Side-chain substitutions in a minibinder against PaaZ

The target was the bifunctional protein PaaZ, from Pseudomonadota.

Target sequence: MYYEEFEIGMELRTPRRTVTLTDIVNFAGITGDFNAPHSDHEFCKTQSYGEPIAHGPLVWSMAGGLGYASGITDGTVVAMLGVDKWRVHLPVKHGDTIHVVQRVIAMRETSKPDKGIVTFDREIRNQRDEVVQSAIATNMYLRRPPAETAQG

Starting binder sequence: GAVVVKFEFLDEDDQRELQRFLDSINSDIRVSGALNVMVSLDGPEDQERARALEERLRARAAERAAR

In silico complex, binder last:
């Protein structure tokens, strides 16, 4: 989406994605984070969640991928500028399905005529529509080309 | 409901004042380097404060443009 396509108060929803044990193992392998809640199945049986859980950062990273899959960021996102008040509220077990619900809470323009900045109230939710993570996310987007230069 | 407030033609001093207001309402909205800002505000007290700030900053921007 171009900057001009966003509106304050606009709600944007992504497709769903099931978090798999393969995803958790791959993320552990990339990061080196083999803490027992993610990798030790016998340990997990002793815990309230009962099964391996996704790393908080894995779930957050998958939310970025869902933004791409929904068409929000494809071809127009310039940069991720920041994440504020990131909170993990509930564990995400392998087999859980996540999606993103986000609302535009601020938009700003700088001296750069080809870019704009959008701030979202972002929620990552599970298959029961429970909020598993939340944050204030800020991204930079391209603006539409001027009408004289745009060919449509 | 929510109300949109628009701040235009901000200089650096205006940006600092707007940032102090946004911090005071715990918004996590960042405005550094921004010439124009639109924000959604849910509470009637915050809406009234934002409108008062917008009016003051708009008057200051008009004074700058007249020089």
């Amino acid at each position: 989406m171009y900057y001009e396509e966003f509106e304050i108060g606009m709600e944007l929803r992504t497709p769903r994605r099931t978090v798999t044990l393969t995803d958790i193992v791959n993320f552990a392998g990339i990061t080196g984070d083999f803490n027992a809640p993610h990798s030790d199945h016998e340990f997990c049986k002793t815990q309230s969640y009962g099964e391996p859980i996704a790393h908080g950062p894995l779930v957050w990273s998958m939310a970025g991928g869902l933004g791409y899959a929904s068409g929000i960021t494809d071809g127009t996102v310039v940069a991720m500028l920041g994440v504020d008040k990131w909170r993990v509220h509930l564990p995400v077990k392998h087999g859980d399905t996540i999606h993103v619900v986000q609302r535009v809470i601020a938009m700003r323009e700088t001296s750069k005529p080809d870019k704009g900045i959008v701030t979202f109230d972002r929620e990552i939710r599970n298959q029961r529509d429970e909020v598993v993570q939340s944050a204030i996310a800020t991204n930079m987007y391209l603006r539409r080309p001027p009408a004289e230069t745009a060919q449509g | 409901g929510a109300v949109v407030v628009k701040f235009e033609f901000l200089d650096e001093d205006d940006q600092r004042e707007l940032q102090r207001f946004l911090d005071s309402i715990n918004s996590d909205i960042r405005v550094s380097g921004a010439l124009n800002v639109m924000v959604s505000l849910d509470g009637p007290e915050d809406q009234e404060r934002a409108r008062a700030l917008e009016e003051r900053l708009r008057a200051r921007a008009a004074e700058r443009a007249a020089r």

Nothing here was measured: all structures and all effects on binding were computed predictions.

The first candidate changed the binder's leucine 35 to glutamate and methionine 38 to alanine, and it was predicted to bind more weakly. Both positions lay on the binder's second strand, which paired with the target through backbone hydrogen bonds. Leu35 had bonded to target Glu109 and rested against Thr110 and Ser111, while Met38 had bonded to target Met107 and touched both it and Ile8. The variant could not be placed reliably, and neither substitution could be blamed alone.

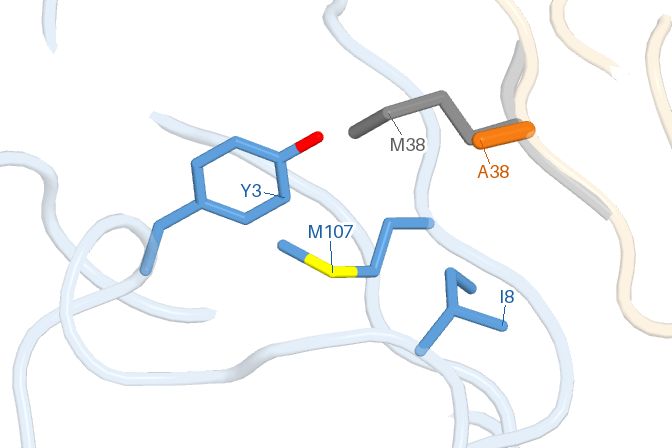
Binder methionine 38 to alanine, with the old side chain in gray, the new one in orange, and target Tyr3, Ile8 and Met107 in blue. Dashes in these pictures mark polar contacts in a single prediction; the text counts only contacts that most of the models share.

Changing arginine 30 to phenylalanine and leucine 35 to histidine also reduced predicted binding relative to the start. From a binder loop, Arg30 had formed a salt bridge with target Asp84 and a backbone hydrogen bond to target Arg108. Phenylalanine has no charge to offer that bridge, a plausible cost, although the histidine may have mattered too and the new arrangement was uncertain.

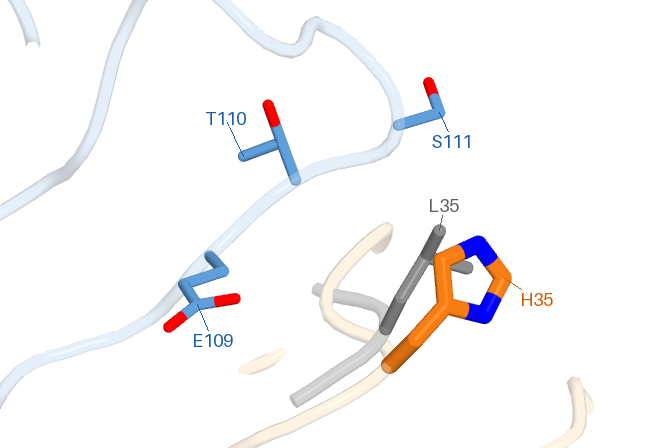
Binder leucine 35 to histidine, beside target Glu109, Thr110 and Ser111.

With aspartate 28 to glutamate and valine 39 to phenylalanine, predicted binding was essentially unchanged. The binder's loop residue Asp28 had made a salt bridge with target Lys85 while sitting near the like charge of target Asp84. Glutamate lost the bridge and kept the unfavorable neighbor. On the second strand, Phe39 settled against target Ala106, which valine had only grazed. Binder Val37 gained contact with target Arg108, and binder Ser40 lost its packing against target Ile105. Gains and losses may have cancelled, and the start remained the running best.

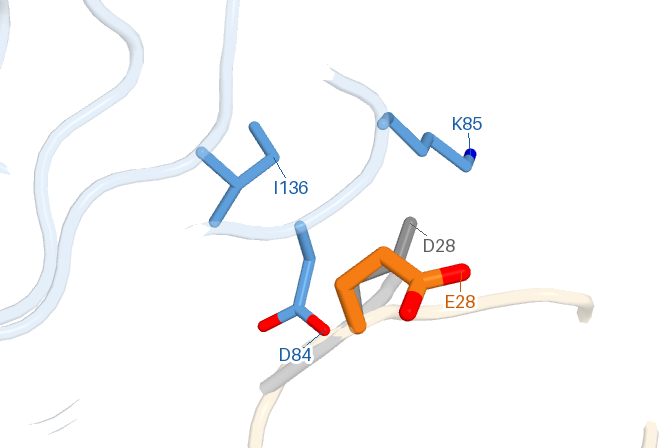
Binder aspartate 28 to glutamate, with target Asp84, Lys85 and Ile136.

The next candidate, valine 4 to isoleucine with arginine 56 to lysine, was predicted to bind worse. Val4, on the binder's first strand, had leaned on target Ile8, whereas Arg56, on its second helix, had no lasting contact with the target. Both substitutions were conservative, and without a dependable model of the complex, the contacts did not explain the loss.

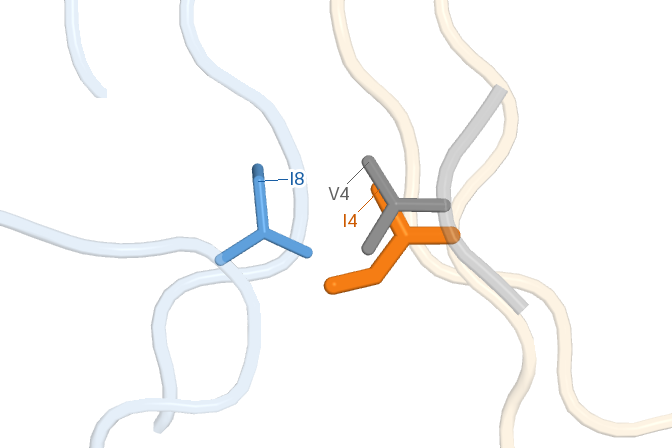
Binder valine 4 to isoleucine, next to target Ile8.

Asparagine 36 to aspartate, on its own, made the modelled interaction weaker. Asn36, on the binder's second strand, had shared a backbone hydrogen bond with target Glu109 and lain against it. Aspartate has nearly the same shape but a negative charge, so repulsion from that glutamate was a reasonable inference, though no clear binding geometry emerged to support it.

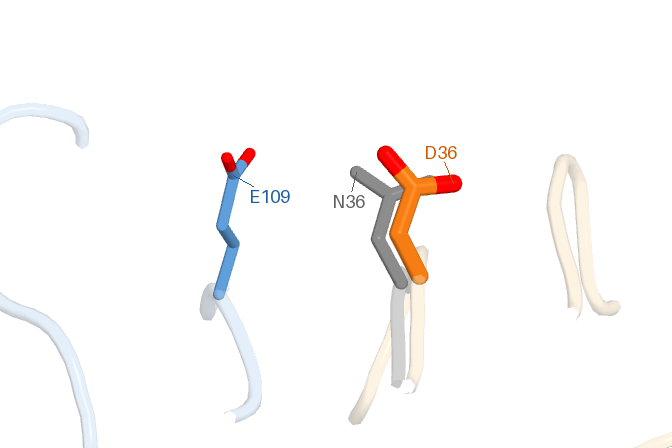
Binder asparagine 36 to aspartate, alongside target Glu109.

Serine 40 to leucine was likewise predicted to weaken binding. Farther along the same strand, Ser40 had touched target Ile105 and hydrogen-bonded to its backbone. Leucine is larger and more hydrophobic, but the variant's position on the target was too uncertain to show why it fared worse.

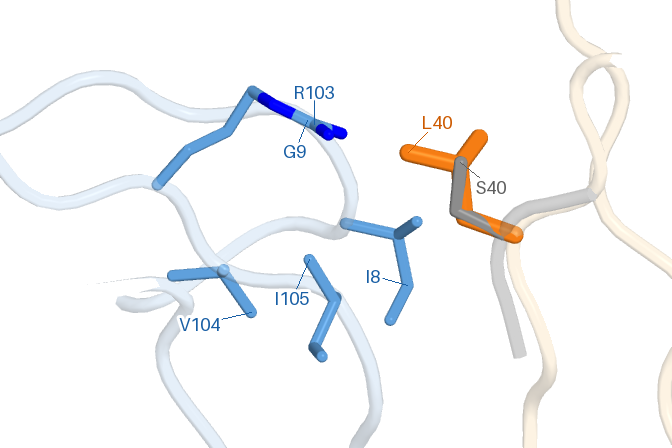
Binder serine 40 to leucine, overlaid on the earlier design's pose, with target Ile8, Gly9, Arg103, Val104 and Ile105.

A candidate carrying alanine 34 to glutamine and leucine 35 to arginine was predicted to bind more weakly than the start. The binder's Ala34, in the loop just before the second strand, had nestled against target Arg108, and its Leu35 against target Thr110 and Ser111. Long polar side chains may have fitted poorly here, and the new positive charge may have been unwelcome near target Arg108. No trustworthy placement was available to separate these ideas.

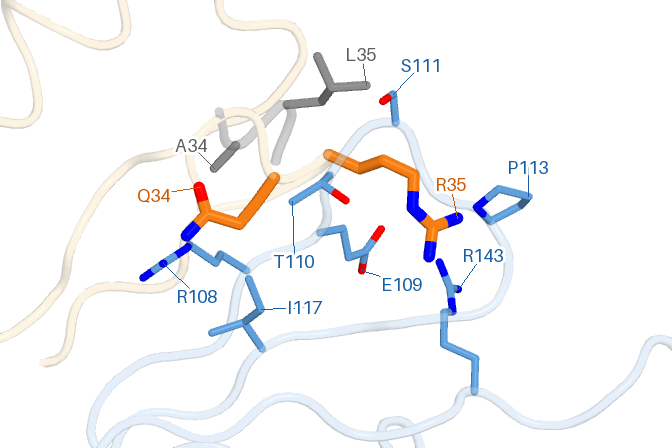
Binder alanine 34 to glutamine and leucine 35 to arginine, overlaid on the earlier design's pose, near target Arg108, Glu109, Thr110 and Ser111.

Pairing aspartate 28 to glutamate with serine 40 to glutamine reduced predicted binding. Glutamate preserved the negative charge that had sat near target Asp84, and glutamine lengthened the side chain that had met target Ile105. The new contacts could not be established. Glutamate had been tolerated earlier, which cast some suspicion on the glutamine, but that had been in the company of another substitution.

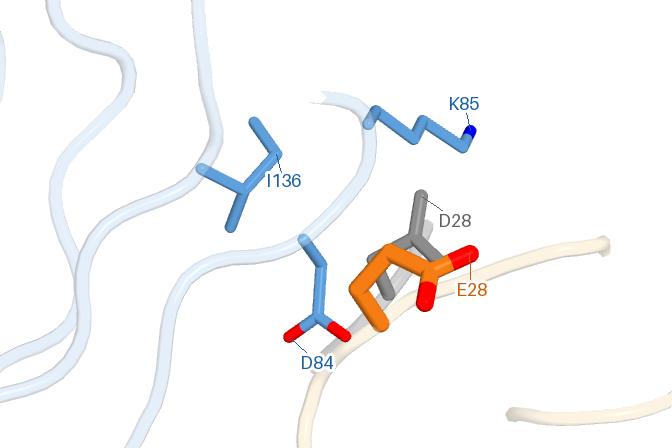
Binder aspartate 28 to glutamate, among target Asp84, Lys85 and Ile136.

The modelled interaction also got weaker with asparagine 26 to arginine. This binder loop residue had made a backbone hydrogen bond to target Lys85. A long, positive side chain might have been repelled by the lysine or might have disturbed the loop, but the variant settled into no convincing bound position. The start was still the running best.

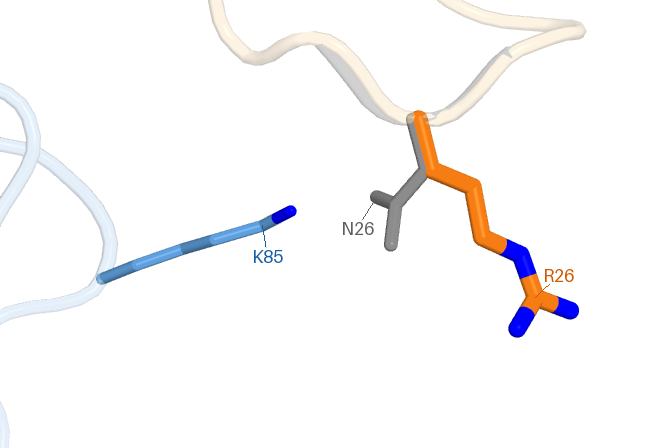
Binder asparagine 26 to arginine, beside target Lys85.

Leucine 35 to valine together with serine 40 to leucine gave a candidate predicted to bind more tightly. Val35 kept the backbone bond to target Glu109 and the contacts with Thr110 and Ser111. Leu40 retained serine's interactions with target Ile105 and also reached target Ile8, extending the hydrophobic contact. Since Leu40 alone had been unfavorable, valine made the difference in this pairing, although it was never tried alone. Its branched side chain favors strand conformations, so it may have steadied the strand enough for the leucine to be useful. Both substitutions were carried forward in the new running best.

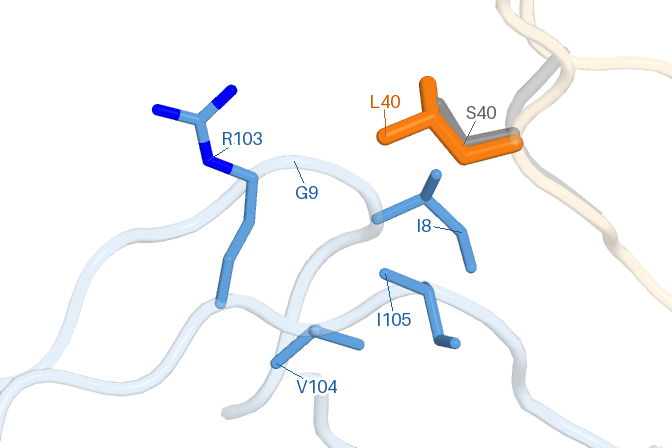
Binder serine 40 to leucine, with target Ile8, Gly9, Arg103, Val104 and Ile105.

On that background, methionine 38 to alanine left predicted binding about the same. Alanine gave up the packing against target Met107 but kept the backbone bond to it and still touched target Ile8. The long side chain thus seemed dispensable here, perhaps because the backbone did most of the work. The running best kept its methionine.

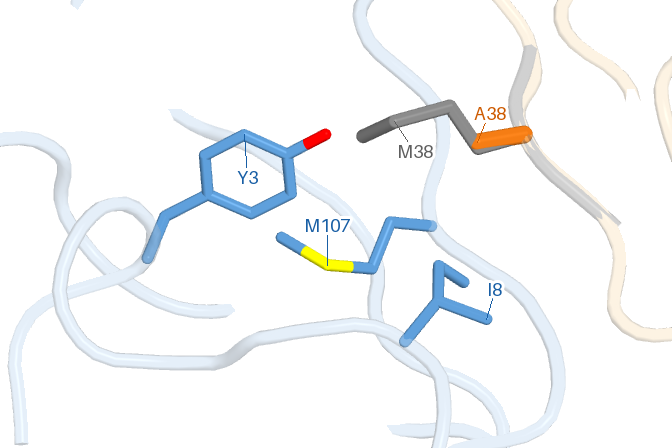
Binder methionine 38 to alanine, near target Tyr3, Ile8 and Met107.

The candidate with isoleucine 29 to leucine was predicted to bind worse. In the running best, this loop residue lay against target Ala106, and leucine kept that contact while adding one with target Arg108. The contacts alone therefore did not explain the result. Because these side chains differ only in branching, shape may have mattered as well as hydrophobicity.

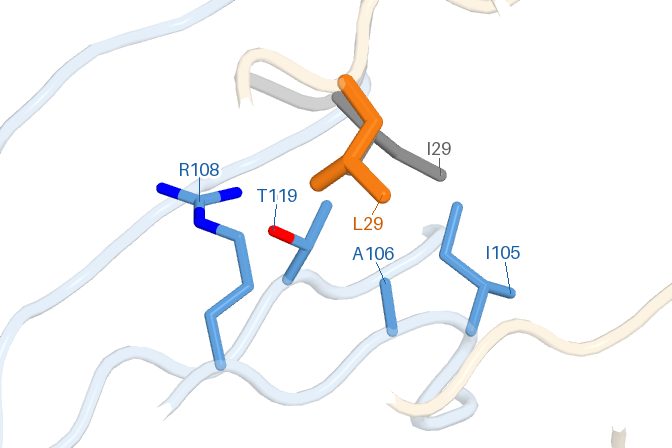
Binder isoleucine 29 to leucine, with target Ile105, Ala106, Arg108 and Thr119.

When glycine 33 to tyrosine was combined with asparagine 36 to glycine, the modelled interaction got far weaker. The binder's loop residue Gly33 had only brushed target Glu109, Thr110 and Ser111. Its Asn36 had by now held target Glu109 through packing and hydrogen bonding beyond the backbone pairing. Glycine removed that side chain and may have loosened the strand, while tyrosine may have crowded the loop. The variant had no reliable bound structure, and the cause remained open.

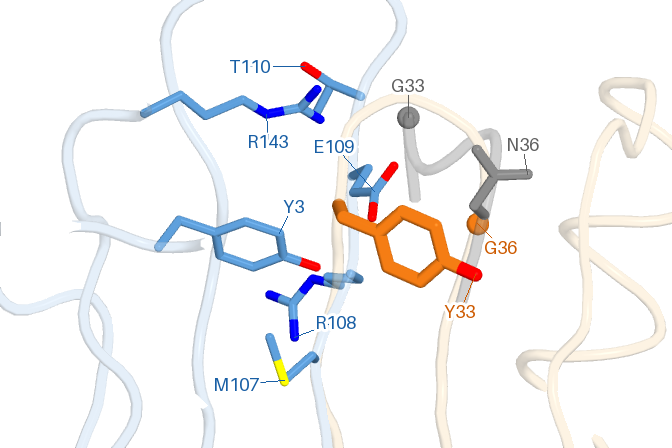
Binder glycine 33 to tyrosine and asparagine 36 to glycine, overlaid on the earlier design's pose, near target Met107, Arg108, Glu109 and Thr110.

Aspartate 28 to glycine was predicted to strengthen binding greatly. The aspartate had pressed against target Asp84 and Lys85, with a like charge on one side and a salt bridge on the other. Glycine hardly touched either residue, yet packing appeared elsewhere: binder Asn26 against target Lys85, binder Ile29 against target Ile105, and binder Leu40 against target Arg103. Removing the repulsion, which glutamate would not have relieved, plausibly outweighed losing the bridge. Glycine's flexibility may also have let the loop settle more closely. This candidate became the running best.

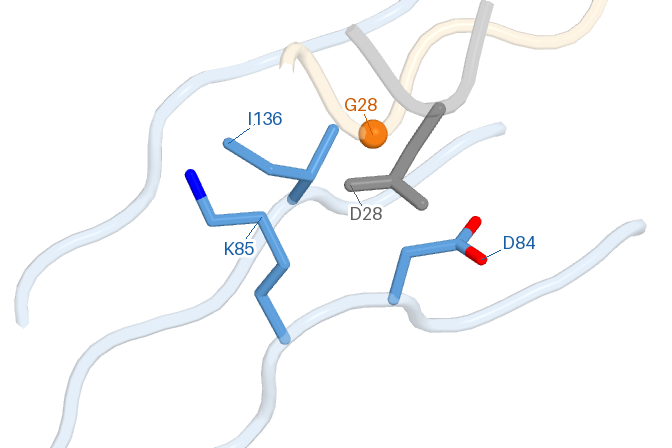
Binder aspartate 28 to glycine, with target Asp84, Lys85 and Ile136.

Arginine 30 to lysine made no appreciable difference to predicted binding and was not kept. Lysine preserved both the salt bridge with target Asp84 and the backbone hydrogen bond to target Arg108, suggesting that either positive side chain could serve. Target Arg103 lost its contact with binder Leu40 and a salt bridge with binder Asp42, at little apparent cost.

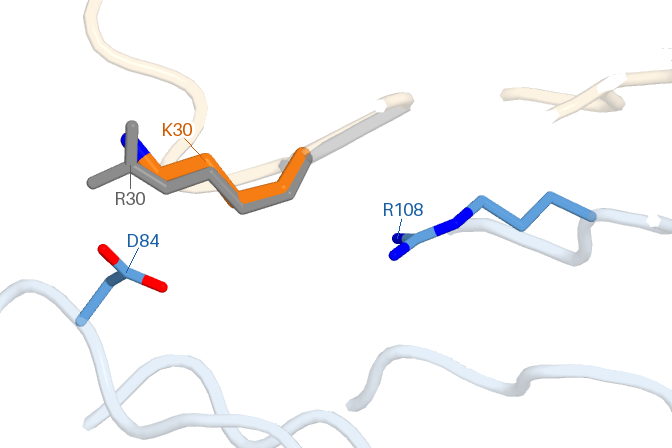
Binder arginine 30 to lysine, beside target Asp84 and Arg108.

Predicted binding was also about level after valine 35 to isoleucine and leucine 40 to lysine. Ile35, branched like valine, kept the backbone pairing and touched target Ser111 as well as Thr110. Lys40 held its backbone bond and still lay against target Ile8 and Ile105, probably using the hydrocarbon part of its side chain, while trading target Arg103 for Gly9. The salt bridge between binder Asp42 and target Arg103 was again lost. The running best stayed as it was.

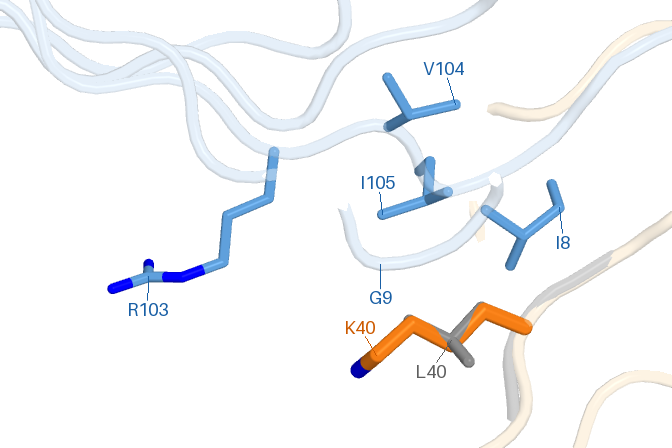
Binder leucine 40 to lysine, with target Ile8, Gly9, Arg103, Val104 and Ile105.

Phenylalanine 9 to asparagine with glycine 33 to aspartate improved predicted binding. Both sat in binder loops. Position 9 had no persistent target contact before or after, and position 33 continued merely to skim target Glu109, Thr110 and Ser111. The contacts offered no explanation, and neither substitution could be credited separately, though an effect on the binder's own loops was possible. Both entered the running best.

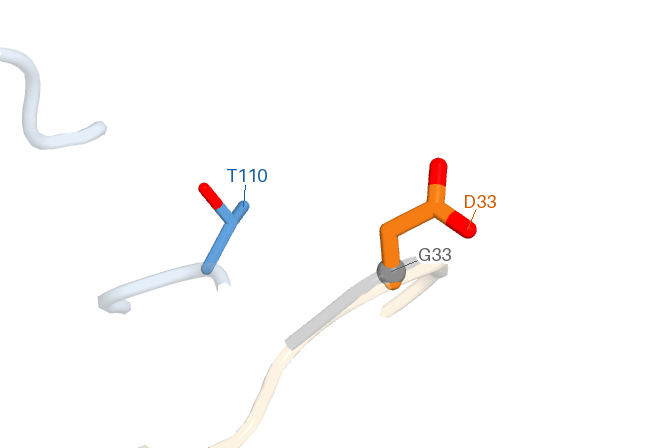
Binder glycine 33 to aspartate, near target Thr110.

A candidate with serine 27 to threonine and isoleucine 29 to glutamine was predicted to bind far more weakly. Binder loop position 27 made only glancing contact either way. Ile29, however, had packed against target Ile105 and Ala106, which glutamine scarcely reached, and the salt bridge from binder Arg30 to target Asp84 disappeared too. A polar side chain on this hydrophobic patch may have unseated the loop, although the threonine's share was not isolated.

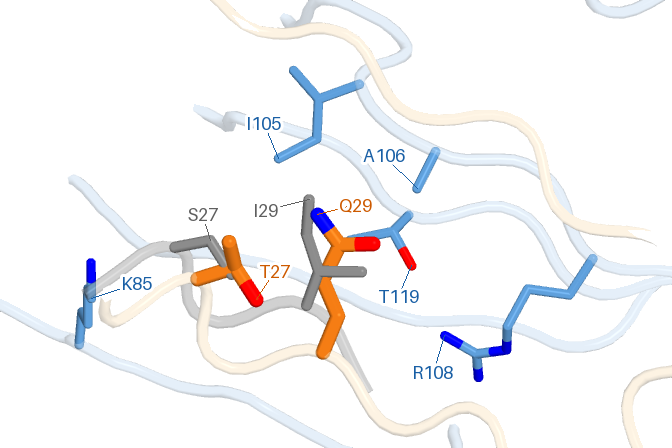
Binder serine 27 to threonine and isoleucine 29 to glutamine, with target Lys85, Ile105, Ala106, Arg108 and Thr119.

The best design overall therefore carried phenylalanine 9 to asparagine, aspartate 28 to glycine, glycine 33 to aspartate, leucine 35 to valine and serine 40 to leucine. It was predicted to bind far more tightly than the start, and its interface was modelled with confidence.

Final binder sequence: GAVVVKFENLDEDDQRELQRFLDSINSGIRVSDAVNVMVLLDGPEDQERARALEERLRARAAERAAR

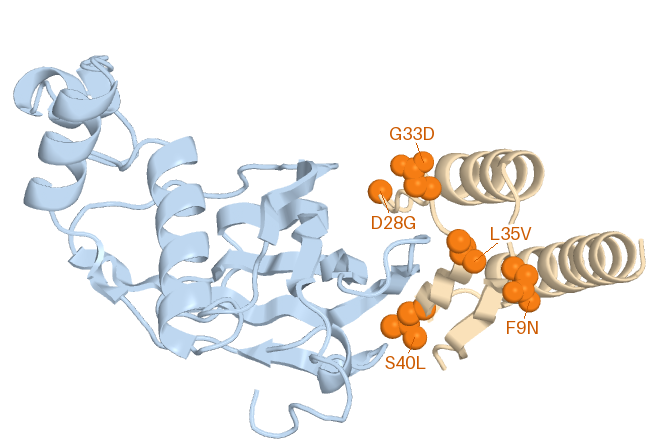
The whole final complex, with the target in pale blue, the binder in pale orange, and side chains that differ from the start as orange spheres.

Taken together, the predictions favored a binder whose second strand paired with the backbone of target Ile105, Met107 and Glu109. Along that strand, they favored valine or perhaps isoleucine at 35, a neutral asparagine at 36, and a side chain at 40 able to reach target Ile8, with leucine succeeding there only once Val35 was present. Binder position 38 accepted methionine or alanine, while the binder's small Val4 and Ala34 rested against target Ile8 and Arg108, respectively.

In the binder's contacting loop, the predictions favored asparagine at 26, glycine at 28, isoleucine at 29 against target Ile105 and Ala106, and a positive side chain at 30 facing target Asp84. Binder Asn9 and Asp33 were favored as a pair, for unclear reasons. The predictions argued against an acid at binder position 28 or 36 and against arginine at 26, each of which would sit near a like charge on the target. Less certainly, because these came with other substitutions, they also disfavored polar side chains at binder positions 29 and 35 and glycine at 36.